Designing a minibinder against an archaeal acylphosphatase

The target is acylphosphatase from a Thermoplasmata archaeon, and the binder is a helical protein of 77 residues.

Target sequence: MTASGRVDEVGVRLVFTGRVQGVYFRMNTKEEALRLGLRGWVRNLPDGRVEAWVEGDRRAVGQLLEYCQGDIPNAQVDMVDMEEGTISGDYPSFEIRM

Starting binder: MTREEVVKLGAMEVLKIVKFLVKKKDGEKTLEQLKRLERALTASILKDAFDRAEKKLRERGEEEKLKAYEKVHALVA

Predicted starting complex, target first:
Amino acid sequence: MTASGRVDEVGVRLVFTGRVQGVYFRMNTKEEALRLGLRGWVRNLPDGRVEAWVEGDRRAVGQLLEYCQGDIPNAQVDMVDMEEGTISGDYPSFEIRM
Amino acid sequence: MTREEVVKLGAMEVLKIVKFLVKKKDGEKTLEQLKRLERALTASILKDAFDRAEKKLRERGEEEKLKAYEKVHALVA
């Protein structure tokens, strides 16, 4: 149960396509997510994409998306697939999943 | 500690992990050691630590360890 009880929090699934593996994309995503107070996870997919589940404040999620698309050194995001989902409350922090 | 000192210590930890993988060939325990290092360092410092470790392995001509390094590096980069 979230302490806020507000409808301004969201959960989103993100899949990043581009030069997103081998460039420390997951670590940079985790680092920024933690700074923004977001929860969830990020992982490499076998097909070369990166997948994330992100929970938290709607504005902060948008800020993370902007960061990942434009501010991660040596990365190039060509496409982001995004699907909103239901916050589970199961994620106390933000972690890299192997 | 300064950033440079942290990078040097991180590189020493990378080299220990590489040596462990060569000696024990235990991927699961290697990954556990890598996760601890990832939690301890920022992305910027970790990248520099890996780069520094690679440079030392190349300077010393350590071919077997360089192959293990590539496997370890791929897991975190």

The target's site comprises helical residues F25 to N28, K30 and E31, and loop residues Q21 to Y24, N74, E95, I96 and M98. Each step mutates the parent, meaning the best binder so far, and is compared with it. All structures and outcomes here come from computation, and none has been measured.

Problem: What does K35E, in binder helix 2, do?

Solution: Predicted affinity falls sharply. K35 only grazes target M98, and the mutant cannot be placed reliably. That slight contact explains little, though a new negative charge might be repelled by target E95.

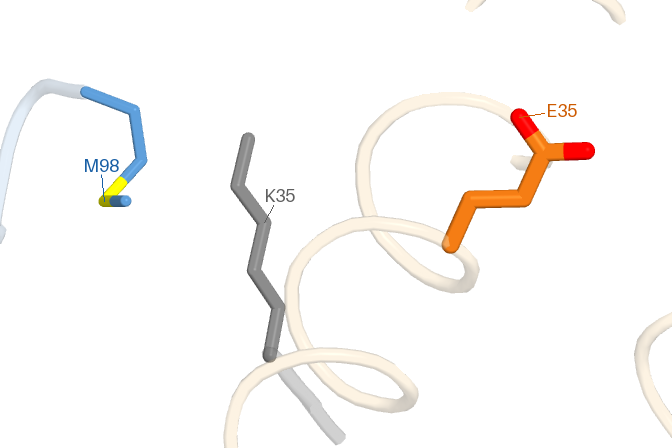
K35E overlaid on the parent's pose near target M98, with the old side chain gray, the new one orange and target residues blue. Here and below, any dashes link polar atoms that lie close in one sampled model; only those that persist from model to model count as bonds in the text.

Problem: How does L31K, in helix 2, fare?

Solution: It is predicted to be neutral. Lysine rests against target M98 as leucine does, plausibly through its hydrocarbon stem, although binder L75 loses its packing there.

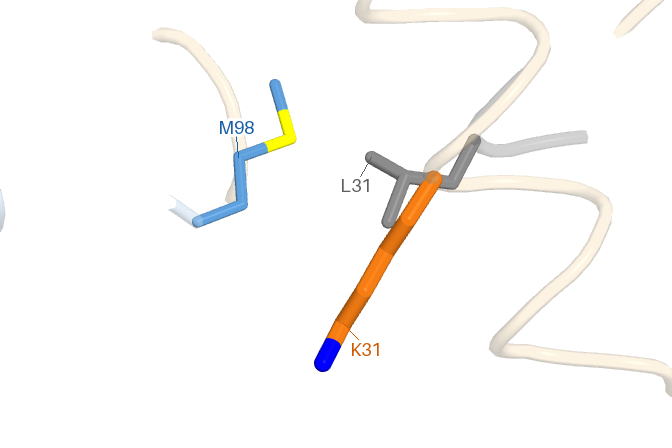
L31K beside target M98.

Problem: What follows from K35E+L46M, in helices 2 and 3?

Solution: The pair underperforms in silico. L46 lies against target Y24 and M27, but the mutant's binding mode is uncertain. The drop is smaller than with K35E alone, hinting that methionine offsets some of the cost.

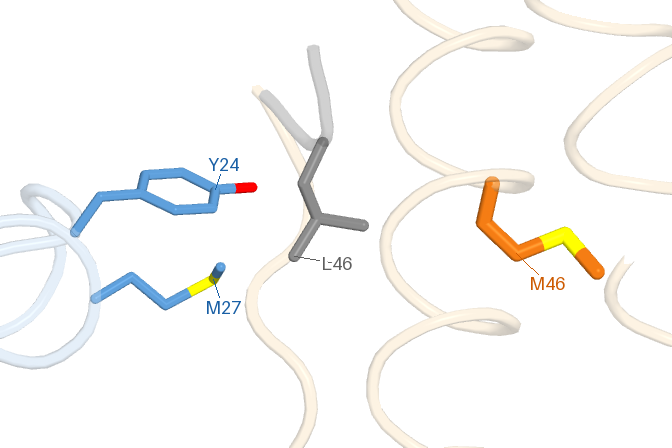
L46M overlaid on the parent's pose, with target Y24 and M27.

Problem: What is the effect of F50Y, in helix 3?

Solution: It is predicted to impair binding. F50 just brushes target Y24, and no dependable complex emerges with tyrosine. The added hydroxyl may be awkward to bury, but the contacts do not settle this.

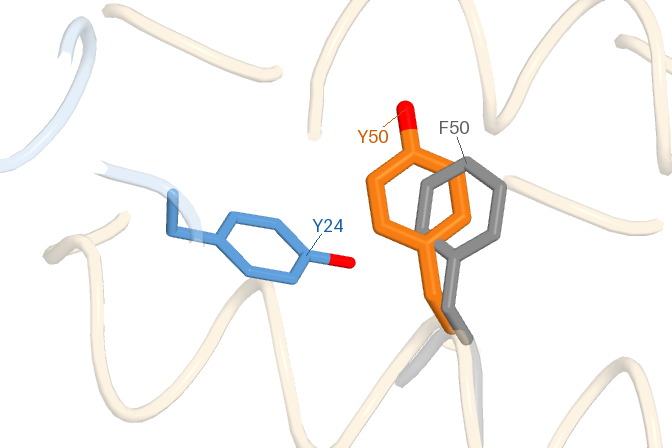
F50Y near target Y24.

Problem: How does T42K+A43L, where a loop enters helix 3, compare?

Solution: Predicted affinity falls. Binder T42 skims target M27 and E31, while A43 sits against M27. The mutant's placement is unresolved; crowding by either larger side chain is possible.

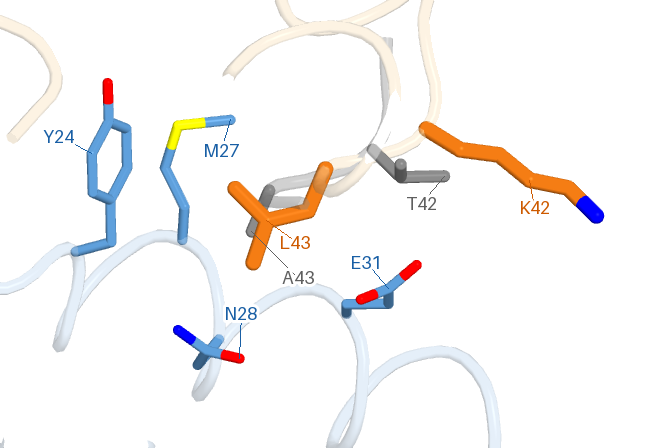
T42K+A43L with target Y24, M27, N28 and E31.

Problem: What happens with R39Y, in helix 2?

Solution: Predicted affinity is essentially unchanged. Arginine lightly touches target K30 and E95, and tyrosine only K30. In this parent, the position appears peripheral.

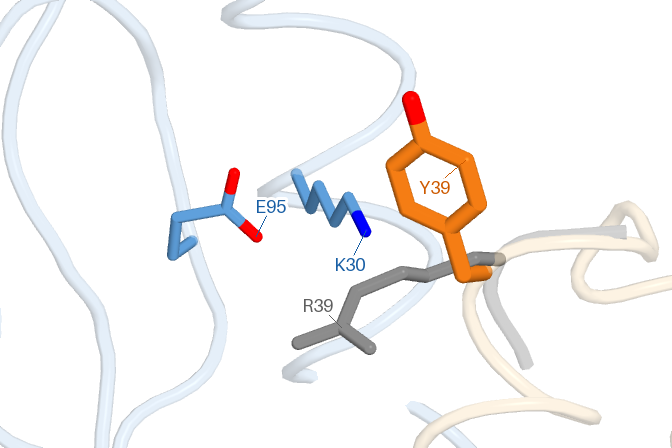
R39Y near target K30 and E95.

Problem: What does H73Q, in helix 4, do?

Solution: It is predicted to be deleterious. H73 hydrogen-bonds to target Y24, whereas the mutant has no well-defined pose. Glutamine can form hydrogen bonds too, so the ring's shape and rigidity may matter.

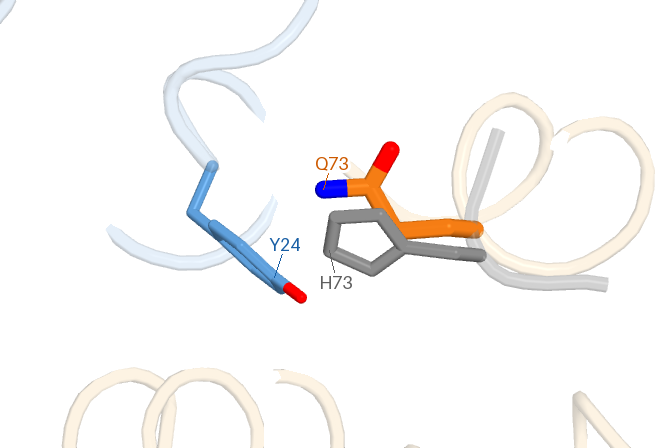
H73Q beside target Y24.

Problem: How does E38D, in helix 2, perform?

Solution: It underperforms badly in silico. E38 lies against target M27, and with aspartate the docking becomes uncertain. The charge is preserved, which suggests that side-chain length counts here.

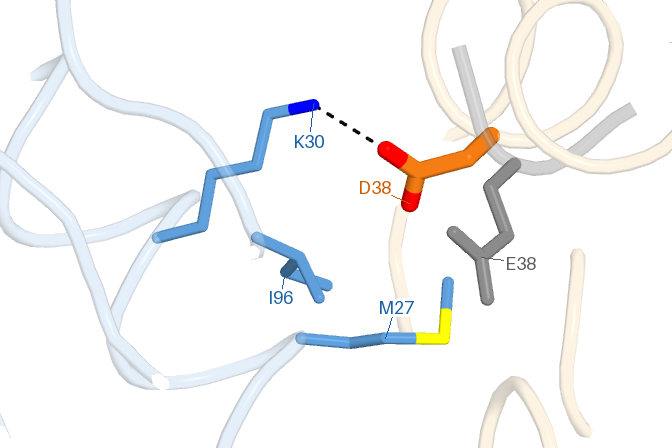
E38D with target M27, K30 and I96.

Problem: What comes of E38K+L46V, in helices 2 and 3?

Solution: The pair is predicted to impair binding. Both original residues contact target M27, L46 also meets Y24, and the mutant cannot be positioned with confidence. Either the charge reversal or the shorter, branched valine could be responsible.

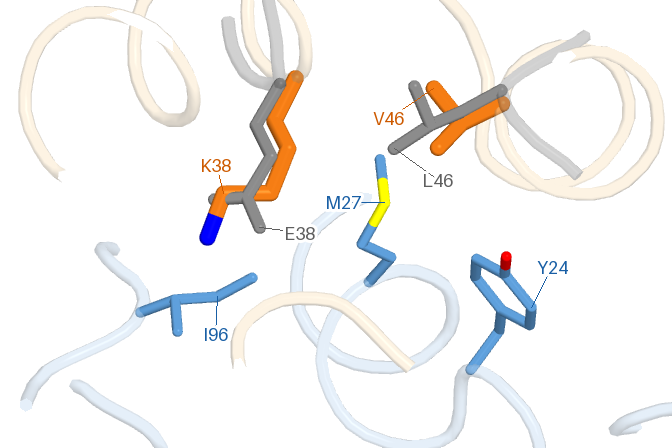
E38K+L46V with target Y24, M27 and I96.

Problem: What does L46M do by itself?

Solution: Predicted affinity rises sharply, and this becomes the parent. Methionine keeps leucine's contacts with target Y24 and M27. Binder E38 gains a salt bridge to target K30 and packing against I96, though it also nears the like-charged E95, and binder L75 leaves target M98. The flexible, unbranched methionine may let the helices settle more snugly.

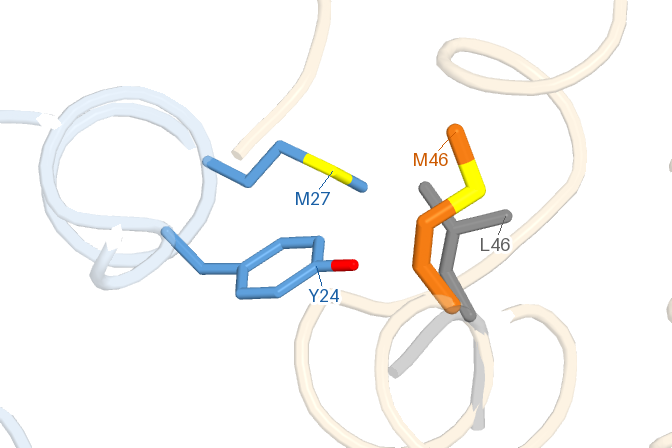
L46M beside target Y24 and M27.

Problem: How does L31R, in helix 2, fare?

Solution: It is predicted to be neutral, so the parent stays. Arginine makes weaker contact with target M98 than leucine, while binder E38 adds packing against target K30. As in step 2, position 31 seems tolerant.

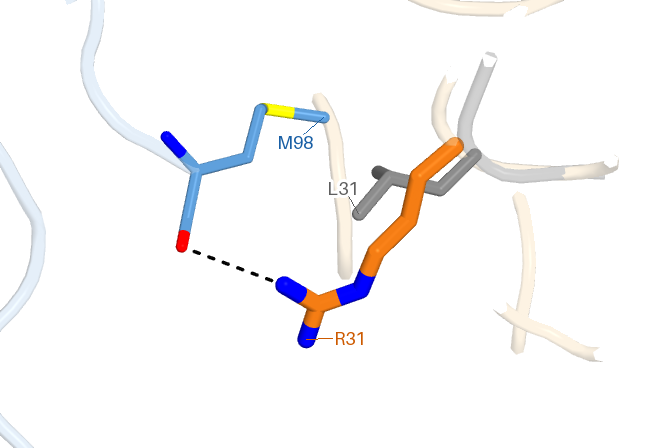
L31R near target M98.

Problem: What is the effect of F50W+A77N, in helix 3 and at the C-terminus?

Solution: Predicted affinity falls steeply. F50 grazes target Y24, while A77 forms backbone-to-backbone hydrogen bonds with target G22, V23 and Y24 and nestles against G22 and Y24. The mutant yields no trustworthy arrangement. Extra bulk at either position could disturb the fit around this loop.

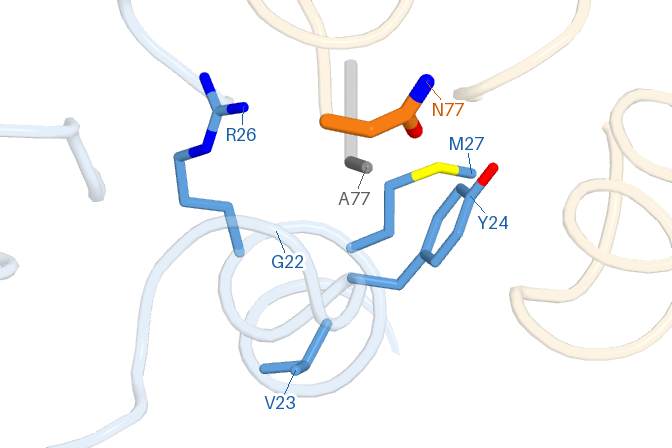
A77N overlaid on the parent's pose, with target G22, V23, Y24, R26 and M27.

Problem: What happens with M12K, in helix 1?

Solution: It outperforms the parent in silico and is carried forward. Neither residue touches the target consistently, so contacts do not explain the gain. An indirect effect on the binder's fold or charge is possible.

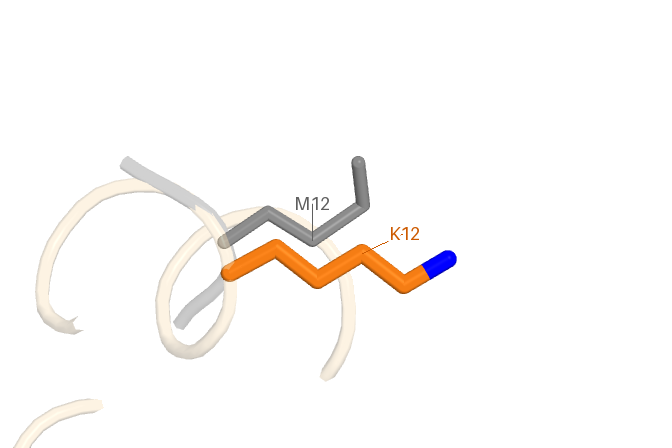
M12K, with no target residue close enough to show.

Problem: How does E38Q+K47E, in helices 2 and 3, compare?

Solution: It is predicted to be strongly deleterious. E38 packs against target M27, K30 and I96 and pairs its charge with K30, while K47 leans on target Y24. The mutant's pose is undetermined. Glutamine cannot form the salt bridge and glutamate may suit the aromatic ring less than lysine, but their effects cannot be separated.

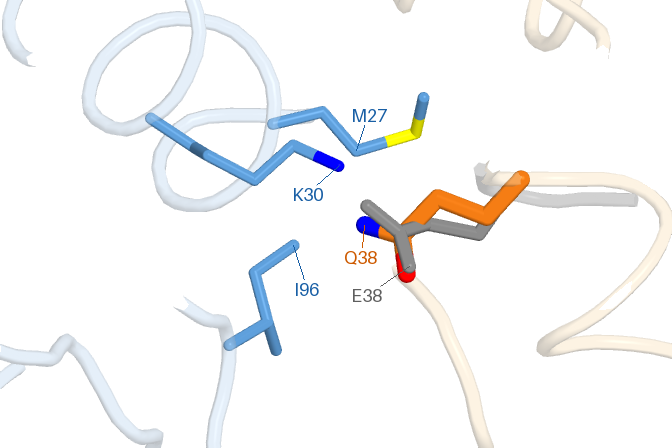
E38Q overlaid on the parent's pose, with target M27, K30 and I96.

Problem: What does A43I, in helix 3, do?

Solution: Predicted affinity falls sharply. Alanine fits against target M27 and N28 and makes a backbone hydrogen bond to target E31. Isoleucine touches all three plus Y24, but loses that bond. Its bulk probably prevents a close approach, a reading consistent with step 5. More contact need not mean a better fit.

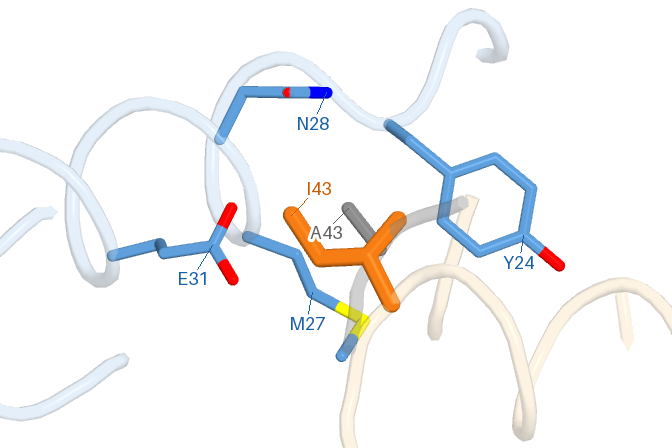
A43I with target Y24, M27, N28 and E31.

Problem: What follows from K24N+L31K, in helices 1 and 2?

Solution: The pair is predicted to improve binding and becomes the parent. Binder position 24 has no persistent target contact before or after, and K31 keeps leucine's packing against target M98, leaving the gain unexplained. L31K was neutral in step 2, which points toward K24N, but that parent was different and K24N is untested alone.

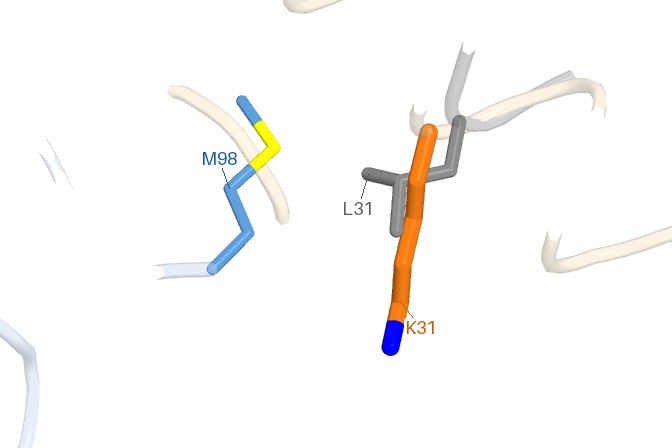
L31K beside target M98.

Problem: How does E38I+H73Y, in helices 2 and 4, perform?

Solution: It underperforms in silico. Isoleucine retains contact with target M27 and I96, adds M98 and escapes the like charge of E95, but loses the packing, salt bridge and backbone hydrogen bond with K30. Tyrosine gives up histidine's hydrogen bond to target Y24, instead packing against it and bonding to the target G22 backbone.

Elsewhere, binder K35 gains packing with target M98, and binder V76 gains packing with target Y24 and a backbone hydrogen bond to R26. Binder R39 loses a salt bridge to target E95. The lost charge pairs may outweigh the new contacts, though neither mutation is isolated.

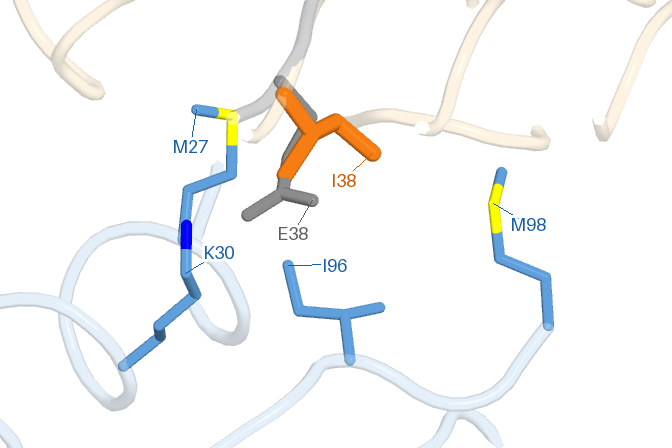
E38I with target M27, K30, I96 and M98.

The best design is that of step 16, carrying M12K+K24N+L31K+L46M. It far outperforms the starting binder in silico, and its interface is predicted with confidence.

Final binder: MTREEVVKLGAKEVLKIVKFLVKNKDGEKTKEQLKRLERALTASIMKDAFDRAEKKLRERGEEEKLKAYEKVHALVA

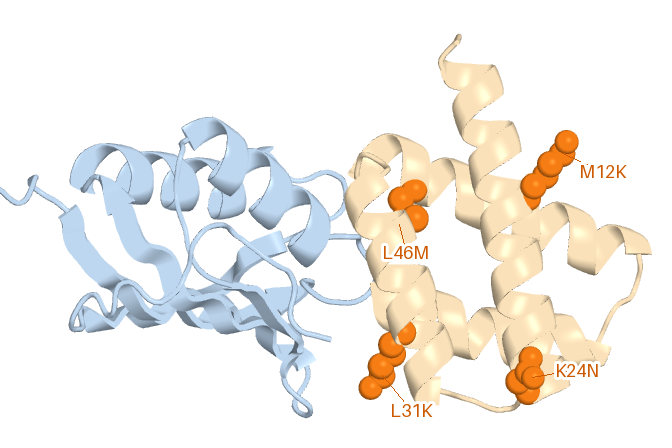
The final complex, with the target pale blue, the binder pale orange and the mutated side chains as orange spheres.

The predictions favor a binder that covers target Y24 and M27 closely. That means flexible methionine at binder position 46, small alanine at 43, lysine at 47 against Y24, and histidine at 73 to hydrogen-bond with it. At the binder's end, L75 makes a backbone hydrogen bond to target R26, and A77 pairs its backbone with target G22 to Y24.

Along helix 2, they favor complementary charges: binder E38 reaches target K30 while packing against M27 and I96, and binder K35 and R39 pair with target E95. K35 also bonds to the target I96 backbone. Binder position 31, beside target M98, accepts leucine, lysine or arginine, and positions away from the interface can matter too.

The predictions argue against an acid at binder position 35, a shorter side chain at 38, isoleucine at 43, tyrosine at 50 and glutamine at 73. Removing the negative charge at 38, or changing 47 or 77, also looks risky, although those mutations appear only in combinations.